# Fitting a minibinder to an AbiEi family antitoxin

A surface that mixes aromatic rings with charged side chains poses a double problem: a partner must cover the rings without burying charges unpaired. The target here, a type IV toxin-antitoxin system AbiEi family antitoxin from Alteromonadales, presented such a surface to a 64-residue minibinder. All structures and binding changes were computed, and none was measured.

Target sequence: MSLNLLLTEISKSNKAGGSVYDTAELAYMLGKTVDPTFTKFLSDAVKKGSLVRVCKGIYYSALTPPDLSNILLETAKKLRANVFSYISLESQLSHTGDISQIIMDRLTIMTKGRKANIETAFGVIEFVHTKKPLSKLEALVYFDPEIKMFRATTELAITDLKACRRNTHMLEYA

Starting binder: MRRPVRYDYVEIFRRFKRRVERRARRAAASGSSEERAEVRLLERGVEQEFKSPFPYLAALRRER

Computed backbone of the complex, before any changes:
Amino acid sequence: MSLNLLLTEISKSNKAGGSVYDTAELAYMLGKTVDPTFTKFLSDAVKKGSLVRVCKGIYYSALTPPDLSNILLETAKKLRANVFSYISLESQLSHTGDISQIIMDRLTIMTKGRKANIETAFGVIEFVHTKKPLSKLEALVYFDPEIKMFRATTELAITDLKACRRNTHMLEYA
Amino acid sequence: MRRPVRYDYVEIFRRFKRRVERRARRAAASGSSEERAEVRLLERGVEQEFKSPFPYLAALRRER
């Protein structure tokens, strides 16, 4: 296995819009299967400083790093690629200015997938499960083309806060 | 490039497209409102996310 070849393939993929990569994508870039030999190869590349591990199974090239301001979001999109998810709760309310706190080290996402707290060197990704049917969510989300991700409307983000029994004292008075 | 399997953005997008099509067929067959809403949301995301289905090839062209 060639580290130089992997870093070259990552660089090409980054120019095409990629940023972080899961273990399976990296294996595919080299025509390899995911096995203990391949995971050791990735671990050694992290140890050498050629790859950066964002969290378990998610990496980027240290040589050609992505825009780190978006790293939590790009990681979240990889971790829940198979289920509908949208940015909500404190992260969305901070984005819209409905709370005054700027939240840069935590990303809160409602998902039809499993809940999780994913700790990284760049902050925490919090996945919260929603039971709301997609037929109701459809009218309450919008697609943000800048980040290529669905976001809650302010109404939904506040409703999600209350449903999760979160502190609503941070809401700004208009 | 490695053989017999090489990195291929075209094949990645084909697999994703096939998955969307399978979900659409399932929604049509079942008729549930939830499944139909899922497909509509998936299509909204696909339409915006994959406007350029060949990002790897686009990167190669820019490097010349």
């Amino acid at each position: 296995m060639s580290l130089n070849l992997l870093l070259t393939e990552i660089s090409k993929s980054n120019k095409a819009g990629g940023s972080v990569y899961d273990t399976a994508e990296l294996a595919y870039m080299l025509g390899k299967t995911v096995d203990p030999t391949f995971t050791k190869f990735l671990s050694d590349a992290v140890k050498k400083g050629s790859l950066v591990r964002v969290c378990k199974g998610i990496y980027y090239s240290a040589l050609t790093p992505p825009d780190l301001s978006n790293i939590l979001l790009e990681t979240a999109k990889k971790l829940r690629a198979n289920v509908f998810s949208y940015i909500s709760l404190e992260s969305q309310l901070s984005h819209t200015g409905d709370i005054s706190q700027i939240i840069m080290d935590r990303l809160t996402i409602m998902t039809k997938g499993r809940k999780a707290n994913i700790e990284t060197a760049f902050g925490v990704i919090e996945f919260v499960h929603t039971k709301k049917p997609l037929s109701k969510l459809e009218a309450l989300v919008y697609f943000d083309p800048e980040i290529k991700m669905f976001r809650a409307t302010t109404e939904l983000a506040i409703t999600d806060l209350k449903a999760c029994r979160r502190n609503t004292h941070m809401l700004e008075y208009a | 490039m490695r053989r017999p399997v090489r990195y291929d953005y075209v094949e990645i997008f084909r697999r994703f497209k096939r998955r969307v099509e399978r979900r659409a067929r399932r929604a049509a067959a079942s008729g549930s409102s939830e499944e139909r809403a899922e497909v509509r949301l998936l299509e909204r995301g696909v339409e915006q996310e994959f406007k350029s289905p060949f990002p790897y090839l686009a990167a190669l062209r820019r490097e010349r």

Every replacement was made in the binder, on the best sequence so far, called the working design.

## Round 1. Position 16

With Phe16 to Lys, in the first helix, predicted affinity rose sharply. The starting binder had no reliable docked position, whereas this variant did, and it became the working design. Lys16 made no persistent contact with the target, so any explanation is indirect: exchanging an oily ring for a charge may have discouraged competing arrangements.

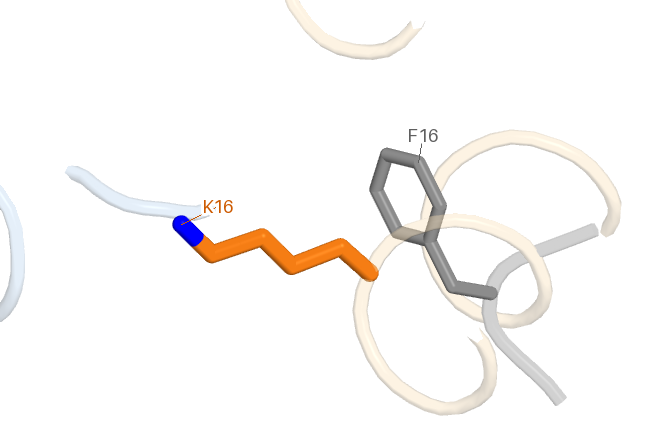
Phe16 to Lys, with no target residue near enough to draw; close-ups show old side chains in gray, new ones in orange and target residues in blue. These views use one predicted model apiece and draw its polar contacts as dashes; some don't hold up in repeat predictions, and the text doesn't count them.

## Round 2. Positions 4, 44 and 49

Under Pro4 to Tyr, Arg44 to Met and Glu49 to Met, the modelled interface became far weaker, with no dependable placement. Pro4 had touched target Leu5, and Glu49 target Lys148. Arg44 had rested on target Phe150 and hydrogen-bonded to the backbone of target Glu138. Methionine cannot donate that bond, although any of the replacements could have been responsible.

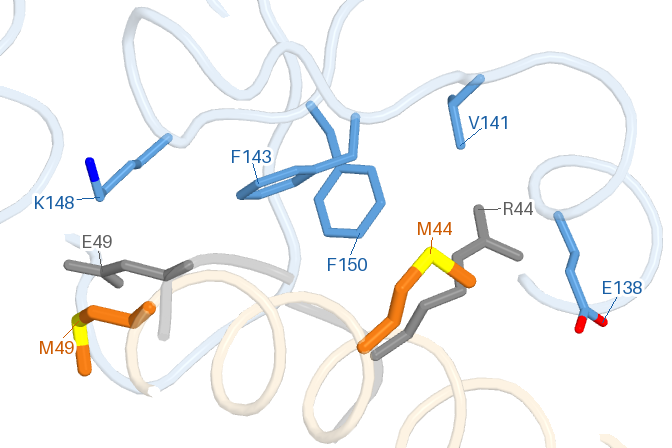
Arg44 to Met and Glu49 to Met, with target Glu138, Phe143, Lys148 and Phe150.

## Round 3. Position 15

The Arg15 to Lys variant was predicted to bind worse. Arginine had lain against target Tyr28, while lysine found no lasting partner. Binder Glu49 gained contact with target Phe143, but the amino-terminal loop lost several contacts. Since the charge was conserved, the shape presented to the ring probably mattered more.

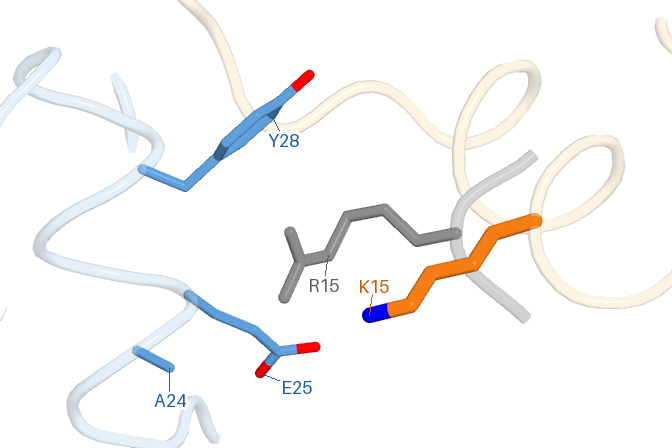
Arg15 to Lys, with target Ala24, Glu25 and Tyr28.

## Round 4. Position 2

The Arg2 to Thr variant was expected to bind about as strongly, and the working design stood. Threonine touched target Gly31 as arginine had, and binder Pro4 gained contact with target Glu9. This loop position apparently needed neither length nor charge.

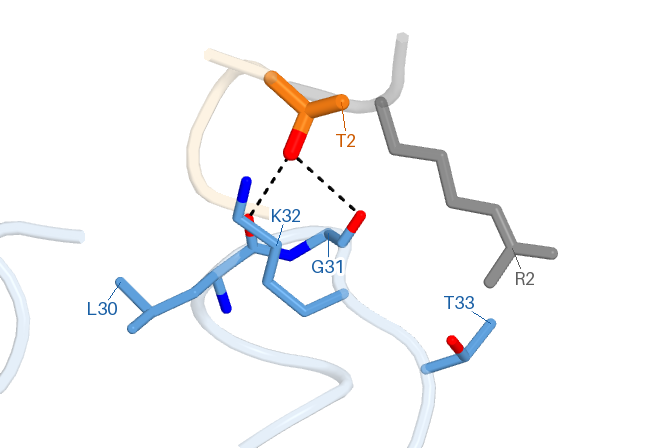
Arg2 to Thr, with target Leu30, Gly31, Lys32 and Thr33.

## Round 5. Positions 2, 11 and 41

When the binder carried Arg2 to Glu, Glu11 to Trp and Leu41 to Gln, computed affinity fell steeply and docking became uncertain. Arg2 had touched target Gly31, and Glu11 had hydrogen-bonded to target Tyr28. Leu41, in the second helix, had nestled among target Phe84, Leu134 and Glu138. A polar amide would plausibly suit that largely greasy patch poorly, but its effect was not isolated.

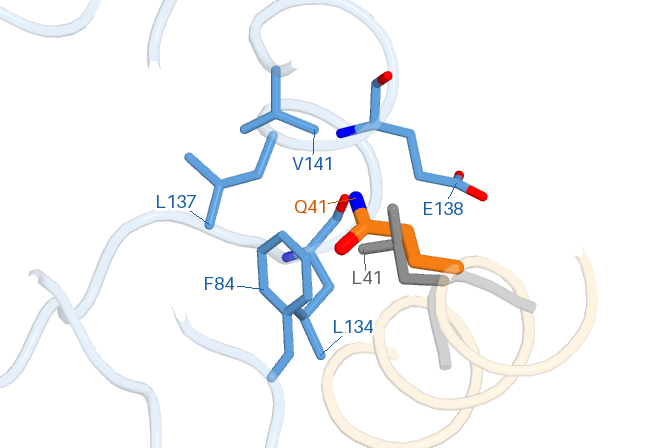
Leu41 to Gln, overlaid on the earlier pose, with target Phe84, Leu134 and Glu138.

## Round 6. Positions 9, 19 and 41

Under Tyr9 to Arg, Arg19 to Leu and Leu41 to Ala, the predicted interface weakened greatly, leaving no settled geometry. Tyr9 had only grazed target Ala16, whereas Arg19 had touched target Ala81 and hydrogen-bonded to target Asn82. Leucine cannot form that bond, and alanine would fill little of the space beside target Phe84. Either loss may have contributed.

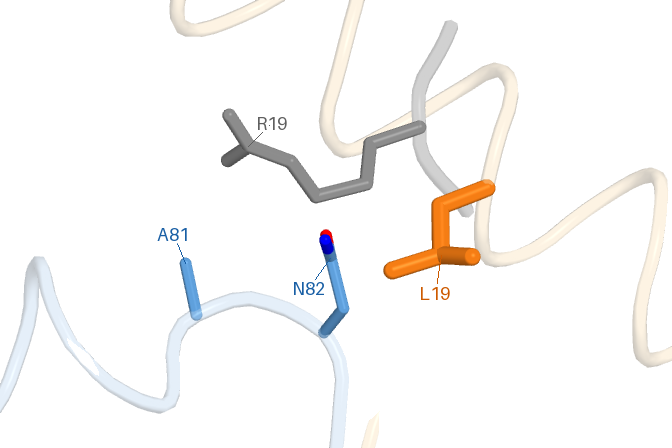
Arg19 to Leu, with target Ala81 and Asn82.

## Round 7. Positions 7, 15 and 34

The variant with Tyr7 to Trp, Arg15 to Trp and Glu34 to Val bound far worse in the model and could not be placed reliably. Tyr7 had sat among target Tyr21, Glu25, Tyr28 and Met29, hydrogen-bonding to Glu25, and Arg15 had also touched that Tyr28. Glu34 had formed a salt bridge with target Lys112. Crowding by the tryptophans and loss of the charge pair were both plausible causes.

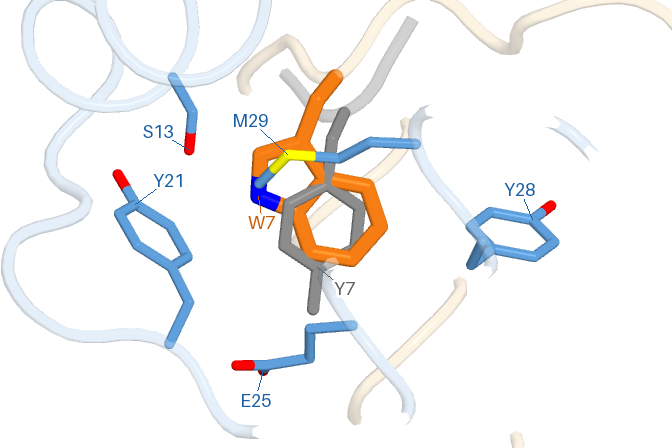
Tyr7 to Trp, with target Ser13, Tyr21, Glu25, Tyr28 and Met29.

## Round 8. Position 45

The Gly45 to Ile variant was predicted to bind much less strongly. Isoleucine pressed against target Phe143 and Phe150, which glycine had merely brushed. Elsewhere, binder Tyr7 gained contacts, but Arg2 left target Gly31 and Val5 lost its backbone hydrogen bond to target Met29. The branched side chain may have acted as a wedge, gaining local contact at the expense of the overall fit.

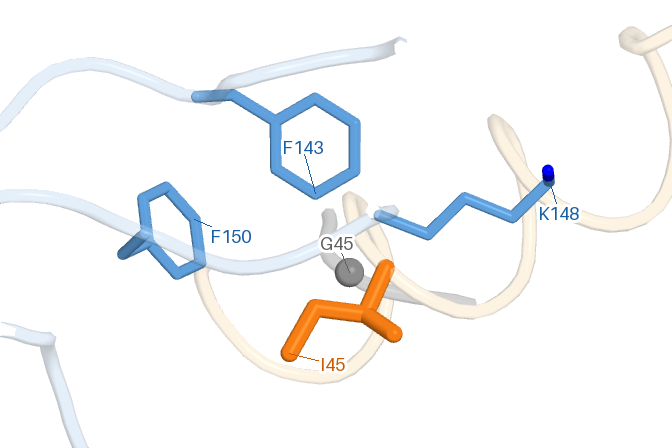
Gly45 to Ile, with target Phe143, Lys148 and Phe150.

## Round 9. Positions 40, 41 and 42

With Arg40 to Lys, Leu41 to Val and Leu42 to Glu, expected affinity dropped sharply and no convincing complex emerged. Arg40 had paired with target Glu138, and both leucines had covered target Phe84. Lysine might have kept the salt bridge, but a shorter side chain and a carboxylate probably made poor cover for the ring.

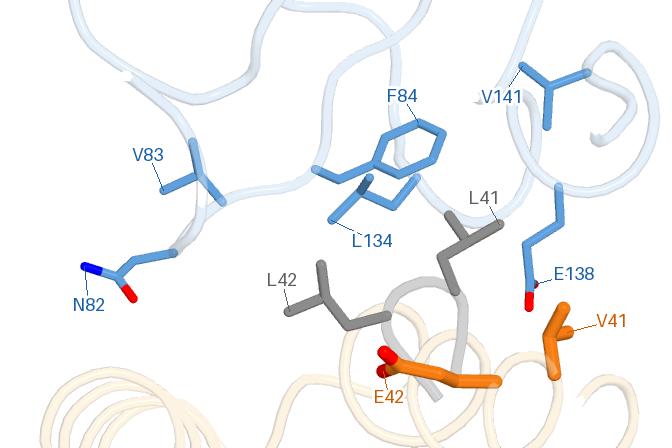
Leu41 to Val and Leu42 to Glu, overlaid on the earlier pose, with target Phe84, Leu134 and Glu138.

## Round 10. Position 15

Under Arg15 to Ala, the computed interface became far weaker and lost its defined position. A methyl group could hardly replace the contact of arginine with target Tyr28. Together with the lysine result, this suggested that the position needed a side chain able to lie against that ring.

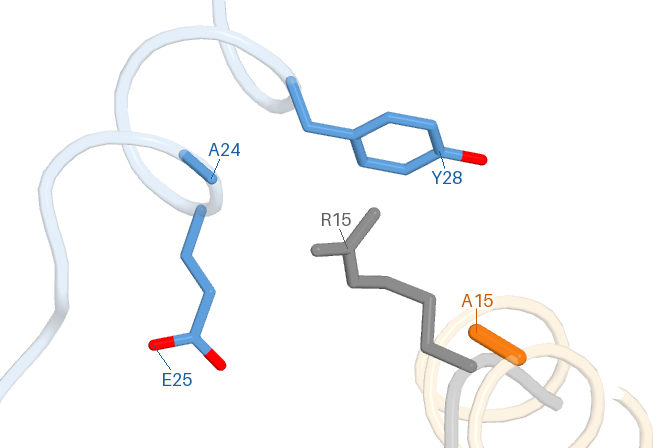
Arg15 to Ala, overlaid on the earlier pose, with target Ala24, Glu25 and Tyr28.

## Round 11. Position 2

The Arg2 to Tyr variant was predicted to bind about equally and was not adopted. Its contact moved from target Gly31 to target Lys32, and binder Pro4 again reached target Glu9. Like threonine, the ring made little difference, consistent with a permissive edge of the interface.

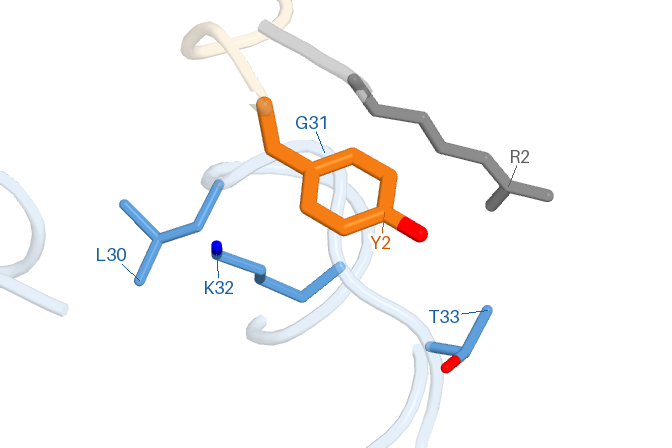
Arg2 to Tyr, with target Leu30, Gly31, Lys32 and Thr33.

## Round 12. Positions 5, 15 and 48

The variant with Val5 to Glu, Arg15 to Ile and Gln48 to Ala was expected to bind much more strongly, and it became the working design. Ile15 kept the contact with target Tyr28, so that contact required no charge, and Ala48 kept the one with target Phe143.

Val5 had touched target Tyr28 and shared a backbone hydrogen bond with target Met29, whereas Glu5 only skimmed target Glu9 and Lys12. The loop found a new seat, with binder Arg3 on target Leu30 and Gly31 and binder Pro4 on target Tyr28. Nonpolar cover for the rings may have helped, but the gain could be credited only to the set.

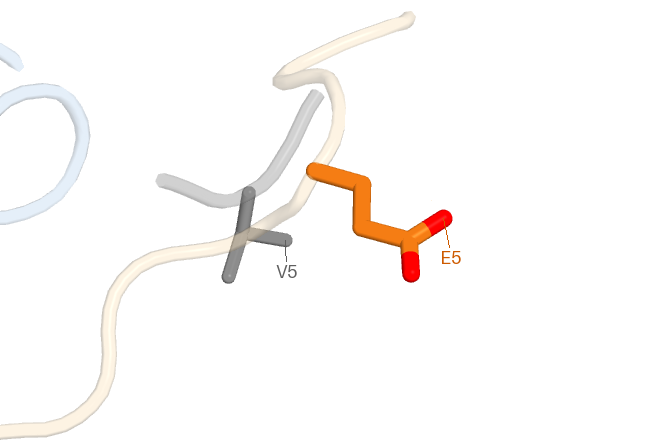
Val5 to Glu, with the old binder overlaid on the new pose and no target residue near enough to draw.

## Round 13. Positions 6, 44 and 56

When the binder carried Arg6 to Tyr, Arg44 to Thr and Tyr56 to Val, predicted affinity fell greatly and its placement became doubtful. Arg6 had no regular partner. Arg44 had hydrogen-bonded to the backbone of target Glu138 and Val141, and Tyr56, in the third helix, had covered target Lys15, Ala16 and Gly17. The shorter side chains probably lacked the necessary reach.

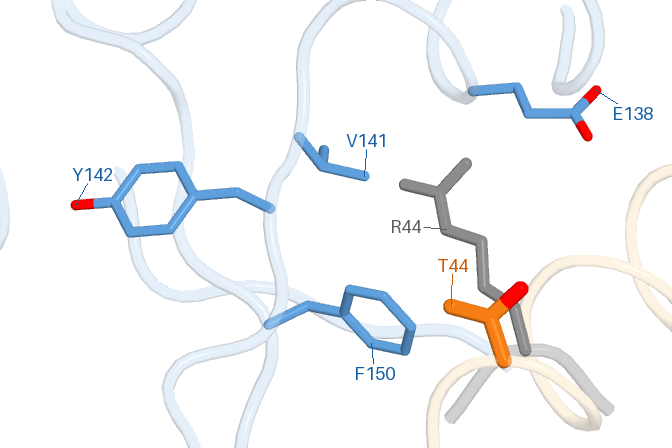
Arg44 to Thr, with target Glu138, Val141, Tyr142 and Phe150.

## Round 14. Positions 1, 41 and 53

Under Met1 to Gln, Leu41 to Tyr and Pro53 to Lys, the modelled interface became much weaker, without a trustworthy arrangement. Met1 had touched target Gly31, and Pro53 had lightly met target Pro145 and Glu146. Tyrosine may have overfilled the space between target Phe84 and Leu134, though the accompanying replacements again clouded the cause.

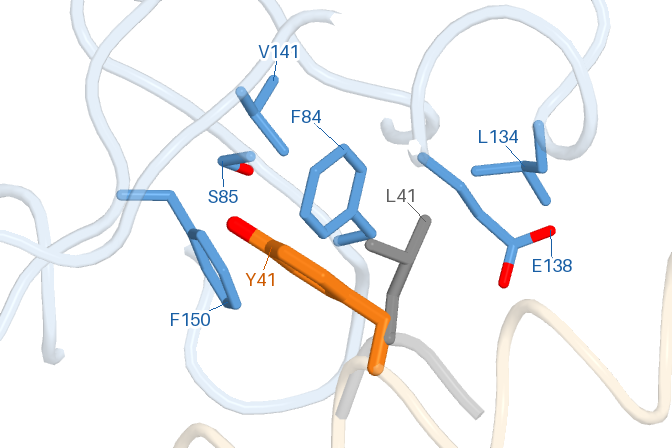
Leu41 to Tyr, overlaid on the earlier pose, with target Phe84, Leu134, Glu138 and Phe150.

## Round 15. Positions 8, 37 and 53

The variant with Asp8 to Val, Ala37 to Ile and Pro53 to Val was predicted to bind worse. Val8 reached target Tyr28 and Met29, while Ile37 extended alanine's contact with target Leu134 to target Ser135 and Glu138. Val53 brushed target Ala16, which Asp8 had grazed before. The binder shifted, however, and its Arg3 and Pro4 lost their packing, which perhaps outweighed the new contacts.

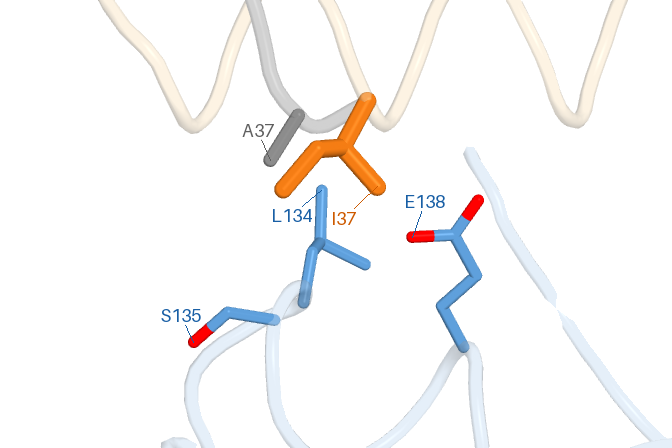
Ala37 to Ile, with target Leu134, Ser135 and Glu138.

## Round 16. Position 48

The Ala48 to Gly variant was computed to bind far less strongly. Glycine scarcely reached target Phe143, and the distant binder Arg3 and Pro4 lost their packing too. The alanine methyl probably both touched the ring and steadied the second helix, which glycine tends to loosen.

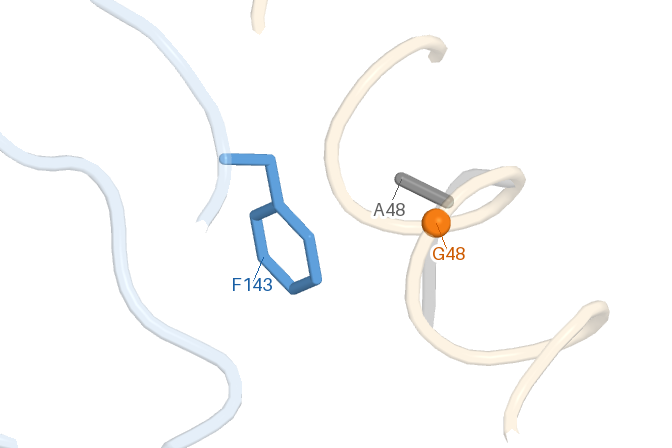
Ala48 to Gly, with target Phe143.

## What the predictions favored

The best design came from round 12 and carried Val5 to Glu, Arg15 to Ile, Phe16 to Lys and Gln48 to Ala. Its predicted binding far exceeded that of the starting sequence.

Final binder: MRRPERYDYVEIFRIKKRRVERRARRAAASGSSEERAEVRLLERGVEAEFKSPFPYLAALRRER

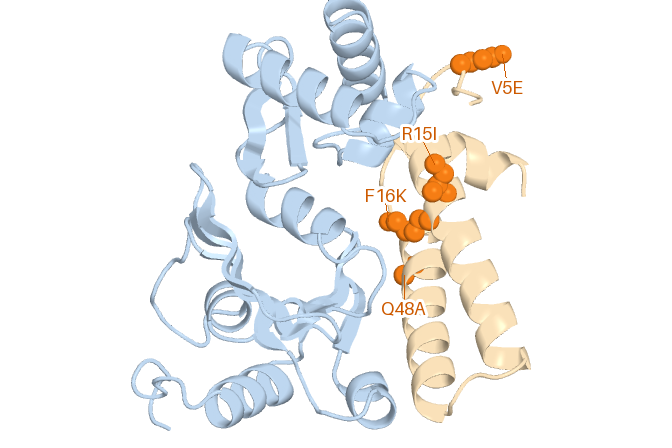
The final complex, with the target pale blue, the binder pale orange and the replaced side chains as orange spheres.

The predictions favored fitted cover for the target's rings. Binder Pro4, Tyr7, Glu11 and Ile15 surrounded target Tyr28, Leu41 and Leu42 covered target Phe84, and Ala48 met target Phe143. Single replacements supported a side chain able to pack at binder position 15, minimal bulk at 45, alanine over glycine at 48 and lysine over phenylalanine at 16. Position 2 was tolerant.

Polar partners bordered these patches. Binder Arg3, Glu34 and Arg40 formed salt bridges with target Glu9, Lys112 and Glu138, respectively, while binder Arg44 hydrogen-bonded to the target backbone. The case for keeping them, and the two leucines, rested on modelled contacts and, at most, combined replacements.

The predictions disfavored lysine or alanine at binder position 15, every combination that disturbed Leu41 or Arg44, and added bulk that won local contacts while unseating the amino-terminal loop.